An arginine on a helix of the target, an OsmC family peroxiredoxin from a Gammaproteobacteria bacterium, sits in the middle of this site, and both chains of the starting antibody Fv close around it. The structures and outcomes described here all come from computation, and no affinity has been measured.

Target sequence: MPGFTMQIHLIEETKIQMSDFEEDELEISLETEAHYFGAMPMFVASLGRCTFAVLESYSMRLDLPVHDISMELSWEYGSKPTRISDIEMDICWPELPDKRVKAVERAAHLCTIHNTINQCVDIVTKVNAK

Starting Fv: VH: EVQLVQSGAEVKKPGASVKVSCKASGYTFSEDIMYWVRQAPGQGLEWIGEINPVLDLTNFNEKFKSRATLTVDTSTSTAYLELSSLRSEDTAVYYCARLNGESYWGQGTLVTVSS VL: DIQMTQSPSSLSASVGDRVTITCKASQNVYKNLAWFQQKPGKAPKGLIYSATNLQSGVPSRFSGSGSGTDFTLTISSLQPEDFATYYCQQDLSSTITFGQGTKVEIK

The predicted pose of the binder on its target:
Amino acid sequence: MPGFTMQIHLIEETKIQMSDFEEDELEISLETEAHYFGAMPMFVASLGRCTFAVLESYSMRLDLPVHDISMELSWEYGSKPTRISDIEMDICWPELPDKRVKAVERAAHLCTIHNTINQCVDIVTKVNAK
Amino acid sequence: EVQLVQSGAEVKKPGASVKVSCKASGYTFSEDIMYWVRQAPGQGLEWIGEINPVLDLTNFNEKFKSRATLTVDTSTSTAYLELSSLRSEDTAVYYCARLNGESYWGQGTLVTVSS
Amino acid sequence: DIQMTQSPSSLSASVGDRVTITCKASQNVYKNLAWFQQKPGKAPKGLIYSATNLQSGVPSRFSGSGSGTDFTLTISSLQPEDFATYYCQQDLSSTITFGQGTKVEIK
Repeated sequence: MPGFTMQIHLIEETKIQMSDFEEDELEISLETEAHYFGAMPMFVASLGRCTFAVLESYSMRLDLPVHDISMELSWEYGSKPTRISDIEMDICWPELPDKRVKAVERAAHLCTIHNTINQCVDIVTKVNAK
Repeated sequence: EVQLVQSGAEVKKPGASVKVSCKASGYTFSEDIMYWVRQAPGQGLEWIGEINPVLDLTNFNEKFKSRATLTVDTSTSTAYLELSSLRSEDTAVYYCARLNGESYWGQGTLVTVSS
Repeated sequence: DIQMTQSPSSLSASVGDRVTITCKASQNVYKNLAWFQQKPGKAPKGLIYSATNLQSGVPSRFSGSGSGTDFTLTISSLQPEDFATYYCQQDLSSTITFGQGTKVEIK
């Protein structure tokens, strides 16, 4: 398949792979037709995309290629209430020099979505029936 | 060789601020995170925070977040820690360090806070 | 925050002894673990990074092992210059934490 879309692939019920972040259009695919790409994969994918923006800023300042960046994100559920309790993000950046790996790992924790998740957010819901 | 050279000892009164400098040499300053760690007399090591000079982003130990400021001057390869609203319990040796892989530490700066 | 607990808090040993210091993390840190040596009045000195990698210039009698939550620093044959306090440190999480230290005294 030509790499003209950013790829989000649901590998397992709680695991996605993301690649081709530079593309303007998005493609979602499923490893098996029995799986459903719902709200939780979508939420976790937003964290992955947010993290890529940090990596892209890093690459622009250091003149590094980003086209081969991929990520695998997996999550666990907690209870009472049911929620995502843990997210693990595994970033593959082949062109990143080894000496910069730690700095990038620490910077990746500072994306806007990571910061948002760590703070309380007021949510107001309004339904309008036309 | 990598060297981190810190500014000299400081004596401050409670409520004042202190600014510790850390001049780096022997590597490209903008390539790595600068870490700040302190050690109170007879105590262990305590991470204060870090600054990524590539992204100009900081991360702080929550304990210091409201009082600590980290900055860099890439033209002089110098990092700065400023700690405000000093208390006697801030008396410590303050270190700058590189901790990515192999570690390199400044010589330490004693900050004494007393009336 | 990830808590790092060292054992023992202090120990006394003779020159030539094998010394083992342990560090336990409150949660999985994978191999994001470093060991430092600090002598009185001096800055810390790096010994081991990424759990097992010996820093350049550090004598080969020092070694690190472990991953996940249980880590060990070993000095195969203790020398007089190894009298110091040893610290472990994790950097997996946003908040970096150190163990409380292990003081090694020569008998």

Numbering runs sequentially along each chain rather than following an antibody scheme. Binder residues carry a VH or VL label, and unlabelled residues belong to the target.

The arginine is R106. At the start it forms a salt bridge with VH E50, lies against VH I33, VH Y35 and VL I96, and makes backbone hydrogen bonds with CDR-L3. Nearby, K99 and R100 pair with VH E31, and K102 with VL D91, while CDR-H2 covers Y58, R61 and L62. Each variant is built on the best design so far, the incumbent.

## Variant 1: VL S93F/S94A

With VL S93F/S94A, binding is expected to increase relative to the starting design. Both CDR-L3 positions keep their backbone hydrogen bonds to R106, although the alanine gives up the serine's hydrogen bond to H109. Elsewhere, VL D91 gains a backbone hydrogen bond to K102, and VH N100 loses one to the K99 backbone.

The phenylalanine makes no new contact in this model, so the contacts do not readily explain the gain. Both mutations are carried forward.

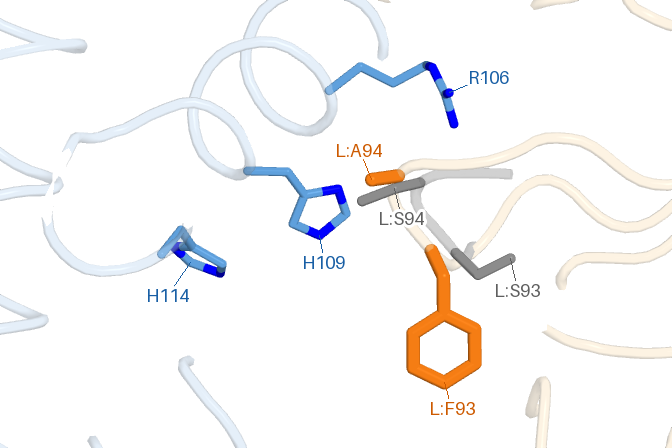
VL S93F/S94A beside R106, H109 and H114, with old side chains in gray, new ones in orange and target residues in blue. Each close-up shows one of several predicted models, with close polar atoms joined by dashes; a bond that most other predictions lack is treated as absent in the text.

## Variant 2: VH E31D/E50R and VL D91V

Relative to the incumbent, VH E31D/E50R with VL D91V is predicted to bind far worse. No reliable pose emerges, so only the old contacts can guide us. All three positions held salt bridges: VH E31 to K99, VH E50 to R106 and VL D91 to K102.

The mutations shorten the first acid, reverse the charge of the second and remove the third. Lost charge complementarity with this basic helix is the likely cause, though the blame cannot be divided. The incumbent stays.

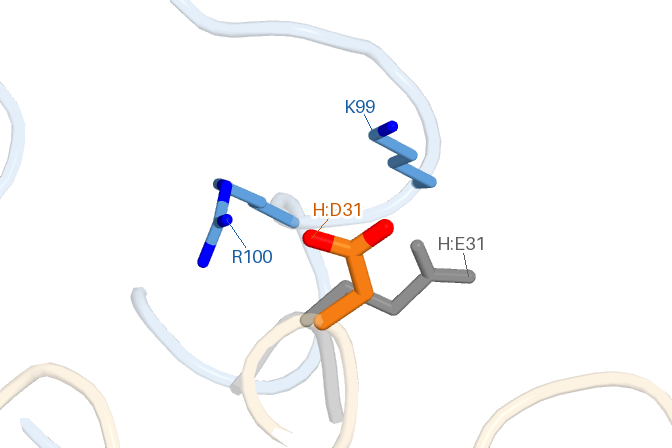
VH E31D laid onto the earlier design's pose, with K99 and R100.

## Variant 3: VH N100G and VL A94K

Introduce VH N100G with VL A94K and what you get is essentially no shift in predicted binding. The CDR-L3 lysine keeps the backbone bond to R106, lies along H109 and hydrogen bonds to N115. The CDR-H3 glycine only grazes K102, where the asparagine rested against it.

CDR-H1 contacts also shuffle: VH E31 gains a salt bridge and a backbone bond to R100 but loses packing on K99, and VH S30 loses its backbone bond to R100. VH Y35 comes off R106. Gains and losses may simply cancel, and the pair is not adopted.

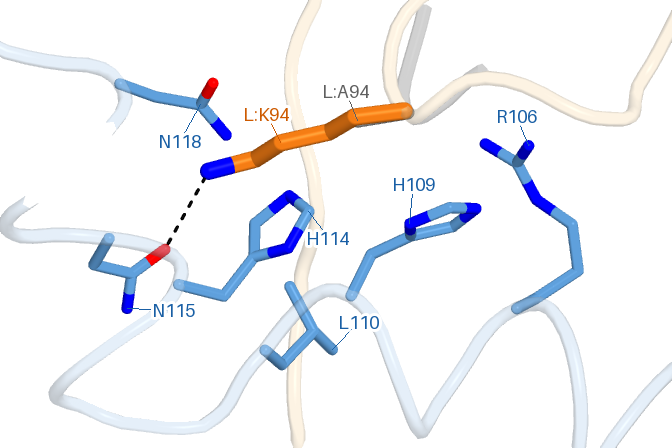
VL A94K with R106, H109, L110, H114, N115 and N118.

## Variant 4: VH I33R/N52R and VL F93W

Once VH I33R/N52R and VL F93W are in, binding is expected to fall sharply. In the incumbent, VH I33 sits against A103 and R106, VH N52 touches and hydrogen bonds to Y58, and VL F93 makes a backbone bond to R106. The variant cannot be placed with confidence.

Two long, positive side chains near R106 plausibly bring both crowding and repulsion, though the bulkier tryptophan may contribute. None is kept.

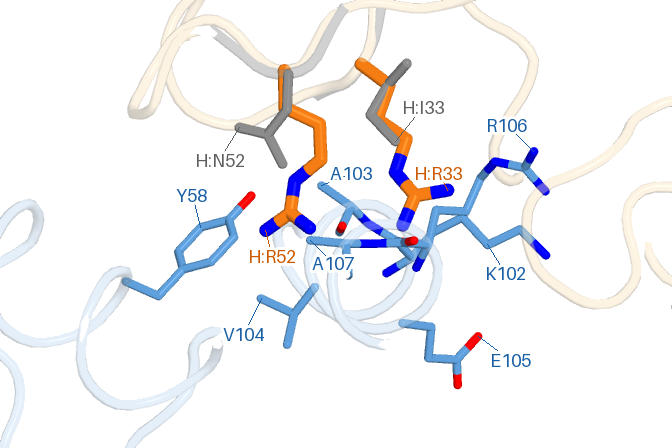
VH I33R/N52R laid onto the earlier design's pose, with Y58 and the stretch from K102 to A107.

## Variant 5: VH Y35W/E50Y/N59L

Compared with the incumbent, VH Y35W/E50Y/N59L is predicted to bind worse. The tryptophan still meets R106, but VH Y50 cannot replace the glutamate's salt bridge and only brushes R106 and L110. VH L59 has less contact with L110 than the asparagine did.

The losses reach the other chain, where VL D91 and VL A94 drop their backbone bonds to R106 and VL Y30 drops its bond to E88. One reading is that VH E50 holds the arginine where CDR-L3 can reach it. The incumbent stands.

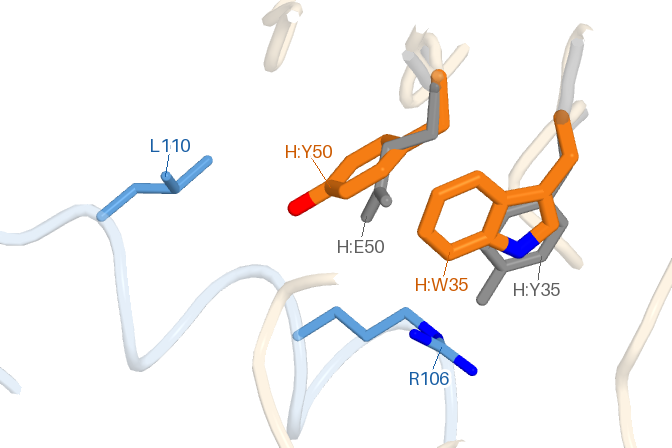
VH Y35W/E50Y next to R106 and L110.

## Variant 6: VH V54P/N100P

Introduce VH V54P/N100P and you get a large decline in predicted binding, with no trustworthy pose. VH V54 had nestled against Y58, R61 and L62 and made a backbone hydrogen bond to R61, while VH N100 leaned on K102.

Proline restricts backbone angles and has no amide hydrogen to donate, so either mutation could distort its loop. Both are discarded.

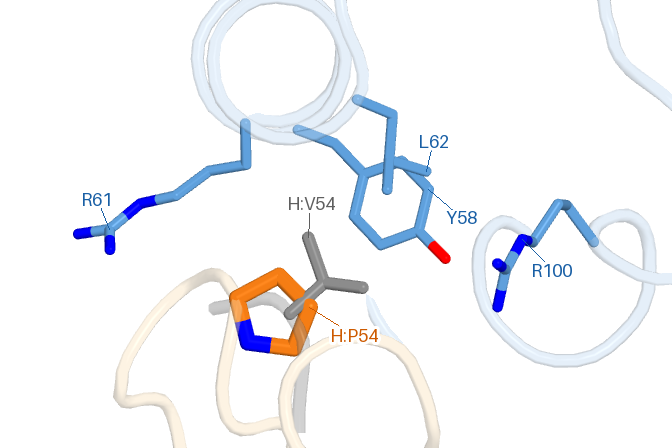
VH V54P with Y58, R61, L62 and R100.

## Variant 7: VH S30F/D32T

With VH S30F/D32T in CDR-H1, binding is expected to decrease relative to the incumbent. The serine hydrogen bonded to R100 through both backbone and side chain, whereas the phenylalanine finds no lasting contact. VH D32 only skimmed A103, and the threonine has no steady partner.

VH N100 regains its bond to the K99 backbone, but VH Y35 leaves R106 and VL D91 loses its backbone bond to K102. Removing a small polar partner for R100 is the simplest explanation. The variant is dropped.

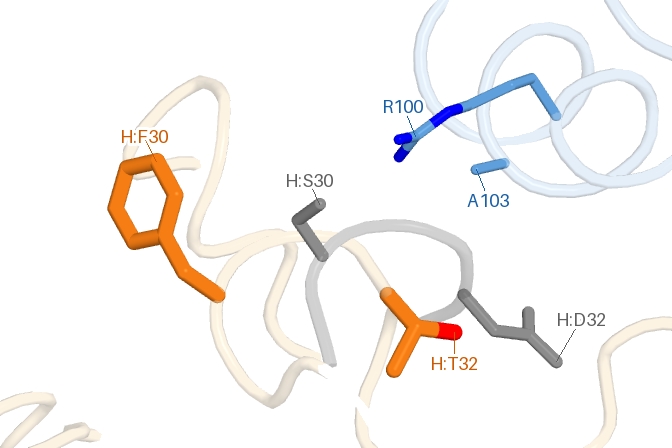
VH S30F/D32T near R100 and A103.

## Variant 8: VH N52V and VL I96Y

Against the incumbent, VH N52V with VL I96Y is predicted to bind much worse, and its position on the target is uncertain. A valine side chain cannot make the asparagine's hydrogen bond to Y58. VL I96 sat directly against R106, where a tyrosine ring may be too large. Either change could be responsible, and neither is retained.

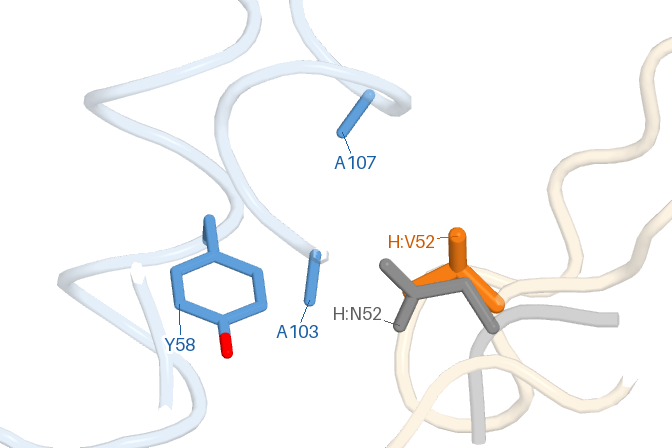
VH N52V with Y58, A103 and A107.

## Variant 9: VH M34I/N100D and VL T95P

Make VH M34I/N100D with VL T95P and the result is a steep drop in computed binding, again without a dependable pose. Beforehand, VH M34 had no steady target contact, VH N100 rested on K102, and VL T95 hardly reached R106.

An aspartate near a lysine looks reasonable on paper, so these contacts explain little. The proline may bend the adjoining CDR-L3 backbone that bonds to R106, but nothing isolates it. The incumbent is unchanged.

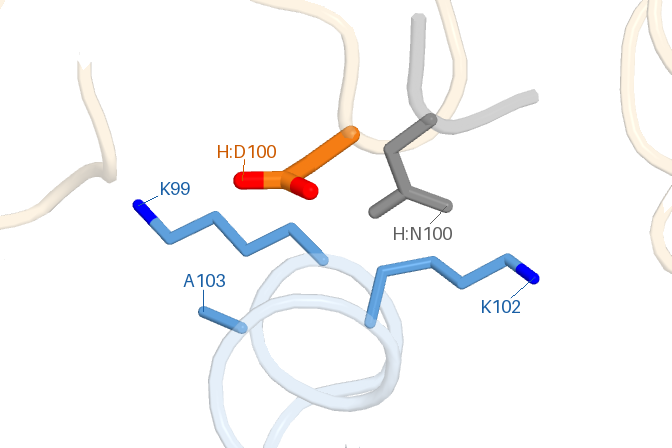
VH N100D with K99, K102 and A103.

## Variant 10: VH I33N/M34I and VL N32Y

Once VH I33N/M34I and VL N32Y are introduced, binding is expected to increase. In CDR-L1, an asparagine that scarcely reached K102 becomes a tyrosine that lies against E105 and hydrogen bonds to it. VH N33 touches A103 and R106 more lightly than the isoleucine did, and VH I34 stays clear of the target.

VH N100 recovers its bond to the K99 backbone, while VH Y35 leaves R106 and VL D91 loses its packing and backbone bond to K102. The tyrosine's longer reach is a plausible source of the gain, but the three mutations are only tested together. All enter the incumbent.

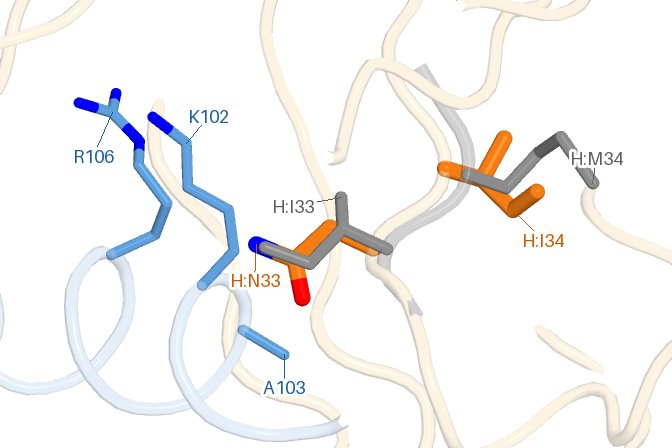
VH I33N/M34I with K102, A103 and R106.

## Variant 11: VH N100G and VL A94K

Relative to this new incumbent, VH N100G with VL A94K, the pair from variant 3, is predicted to bind better. The glycine gives up the bond to the K99 backbone and most contact with K102. The lysine keeps the alanine's contacts with R106 and H109, and adds packing on L110 and a hydrogen bond to N115. That suits a long aliphatic stem with a polar tip.

This time no contacts are lost elsewhere, which may be why a previously neutral pair now helps. A mutation's effect can depend on its background. Both are carried forward.

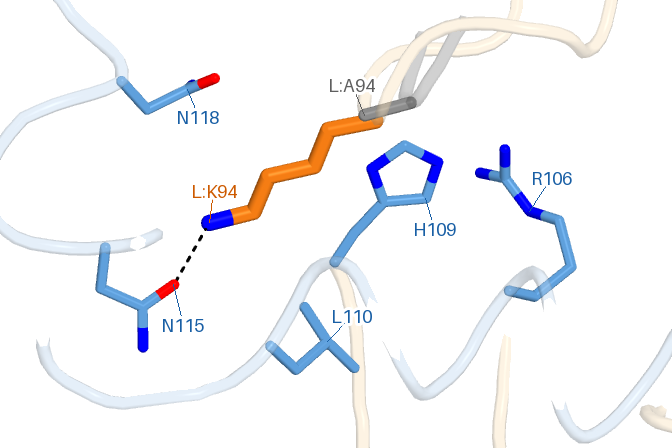
VL A94K with R106, H109, L110, N115 and N118.

## Variant 12: VH D56S and VL D91I

Introduce VH D56S with VL D91I and what you get is a decline in modelled binding. VH position 56 has no steady target contact either way. VL I91 keeps the backbone bond to R106 and adds packing there, but the salt bridge to K102 is gone.

Also lost are VH E50's packing on R106, VH N52's bond to the A103 backbone and VL K94's contact with L110. As in variant 2, replacing VL D91 with a hydrophobic residue accompanies a loss, suggesting that the charge matters. The incumbent holds.

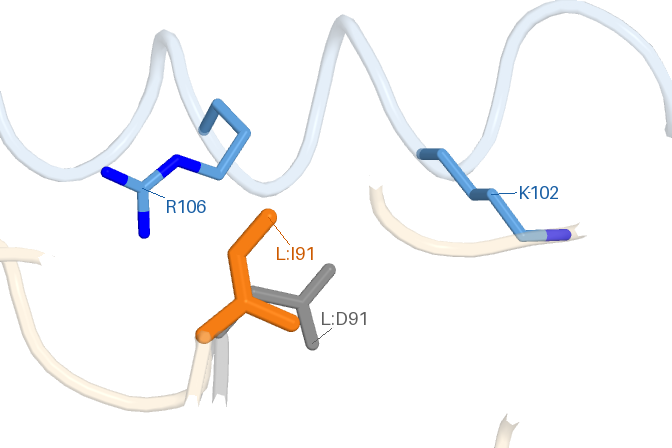
VL D91I with K102 and R106.

## Variant 13: VH N33M and VL Y32D

With VH N33M and VL Y32D, binding is expected to weaken. The methionine contacts A103, as the asparagine does in the incumbent. The tyrosine had hydrogen bonded to E105 and rested on both E105 and K126, whereas the aspartate forms salt bridges with K102 and K126 but sits close to the negative E105.

Hydrogen bonds from VH S30 to R100 and VH N52 to A103 disappear, as does VL K94's contact with L110. Repulsion and lost contacts seem to outweigh two new salt bridges, and the variant is set aside.

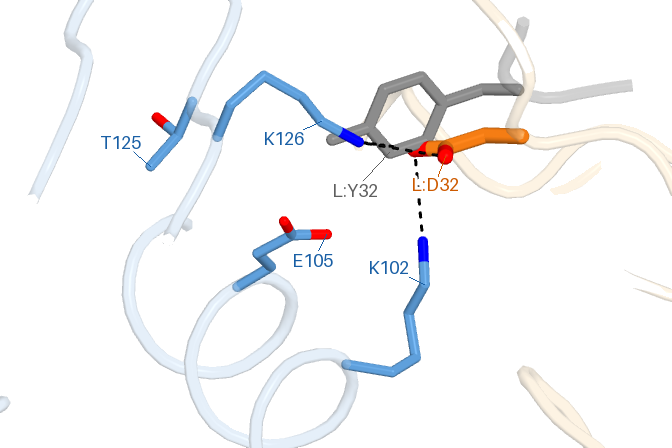
VL Y32D with K102, E105, T125 and K126.

## Variant 14: VL Y30Q/K94R

Relative to the incumbent, VL Y30Q/K94R is predicted to bind about the same. The glutamine trades the tyrosine's hydrogen bond to E88 for one to K126. The arginine keeps the lysine's contacts with R106, H109 and N115, adds a bond to the H109 backbone and packing on N115 and N118, and leaves L110. VH N52 also gains a bond to Y58.

The extra contacts bring no evident benefit, so the incumbent remains.

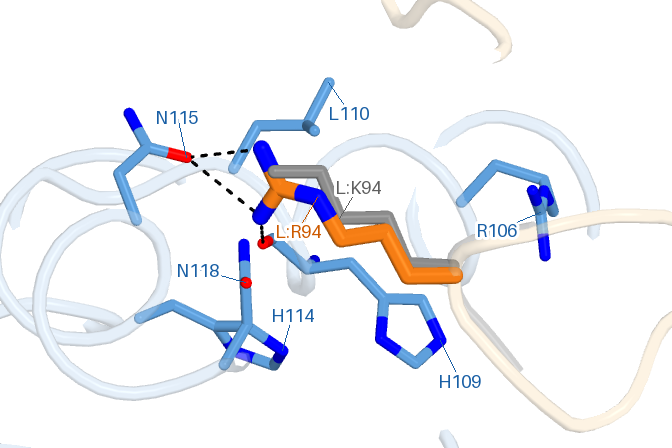
VL K94R with R106, H109, L110, H114, N115 and N118.

## What the predictions favor

The best design overall is variant 11, which carries VH I33N/M34I/N100G and VL N32Y/S93F/S94K. It is predicted to bind far better than the start, and its modelled interface is moderately confident.

Final Fv: VH: EVQLVQSGAEVKKPGASVKVSCKASGYTFSEDNIYWVRQAPGQGLEWIGEINPVLDLTNFNEKFKSRATLTVDTSTSTAYLELSSLRSEDTAVYYCARLGGESYWGQGTLVTVSS VL: DIQMTQSPSSLSASVGDRVTITCKASQNVYKYLAWFQQKPGKAPKGLIYSATNLQSGVPSRFSGSGSGTDFTLTISSLQPEDFATYYCQQDLFKTITFGQGTKVEIK

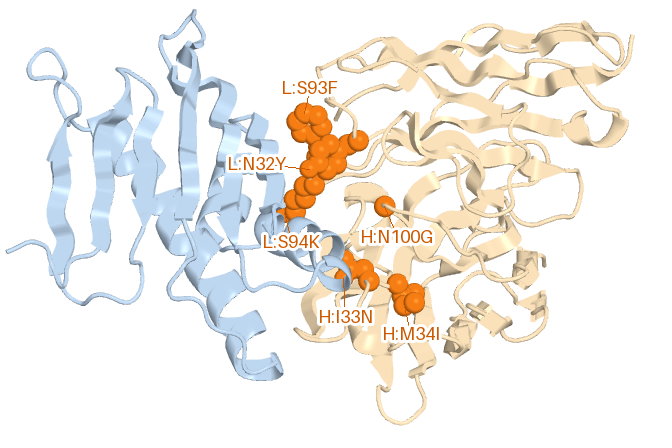
The whole final complex, with the target in pale blue, the binder in pale orange and side chains that differ from the start as orange spheres.

The predictions favor acids facing the target's basic helix: VH E31 for K99, VL D91 for K102 and VH E50 for R106. The CDR-L3 backbone and the aliphatic VL I96 complete the enclosure of R106. Small polar residues suit VH 30 and VH 52, which bond to R100 and the A103 backbone. Hydrophobic VH V54, VH L55 and VH L57 cover the surface around Y58, L62 and L110.

At the edges, the models favor a tyrosine at VL 32 against E105 and K126, and accept either lysine or arginine at VL 94 to reach H109 and N115. VL L92 and VL F93 supply hydrophobic contact with V124.

Because every variant combines mutations, the warnings are inferences too. The predictions argue against removing the acids at VH 50 and VL 91, crowding R106 with arginines or larger rings, placing an acid beside E105, and putting proline into the contacting loops.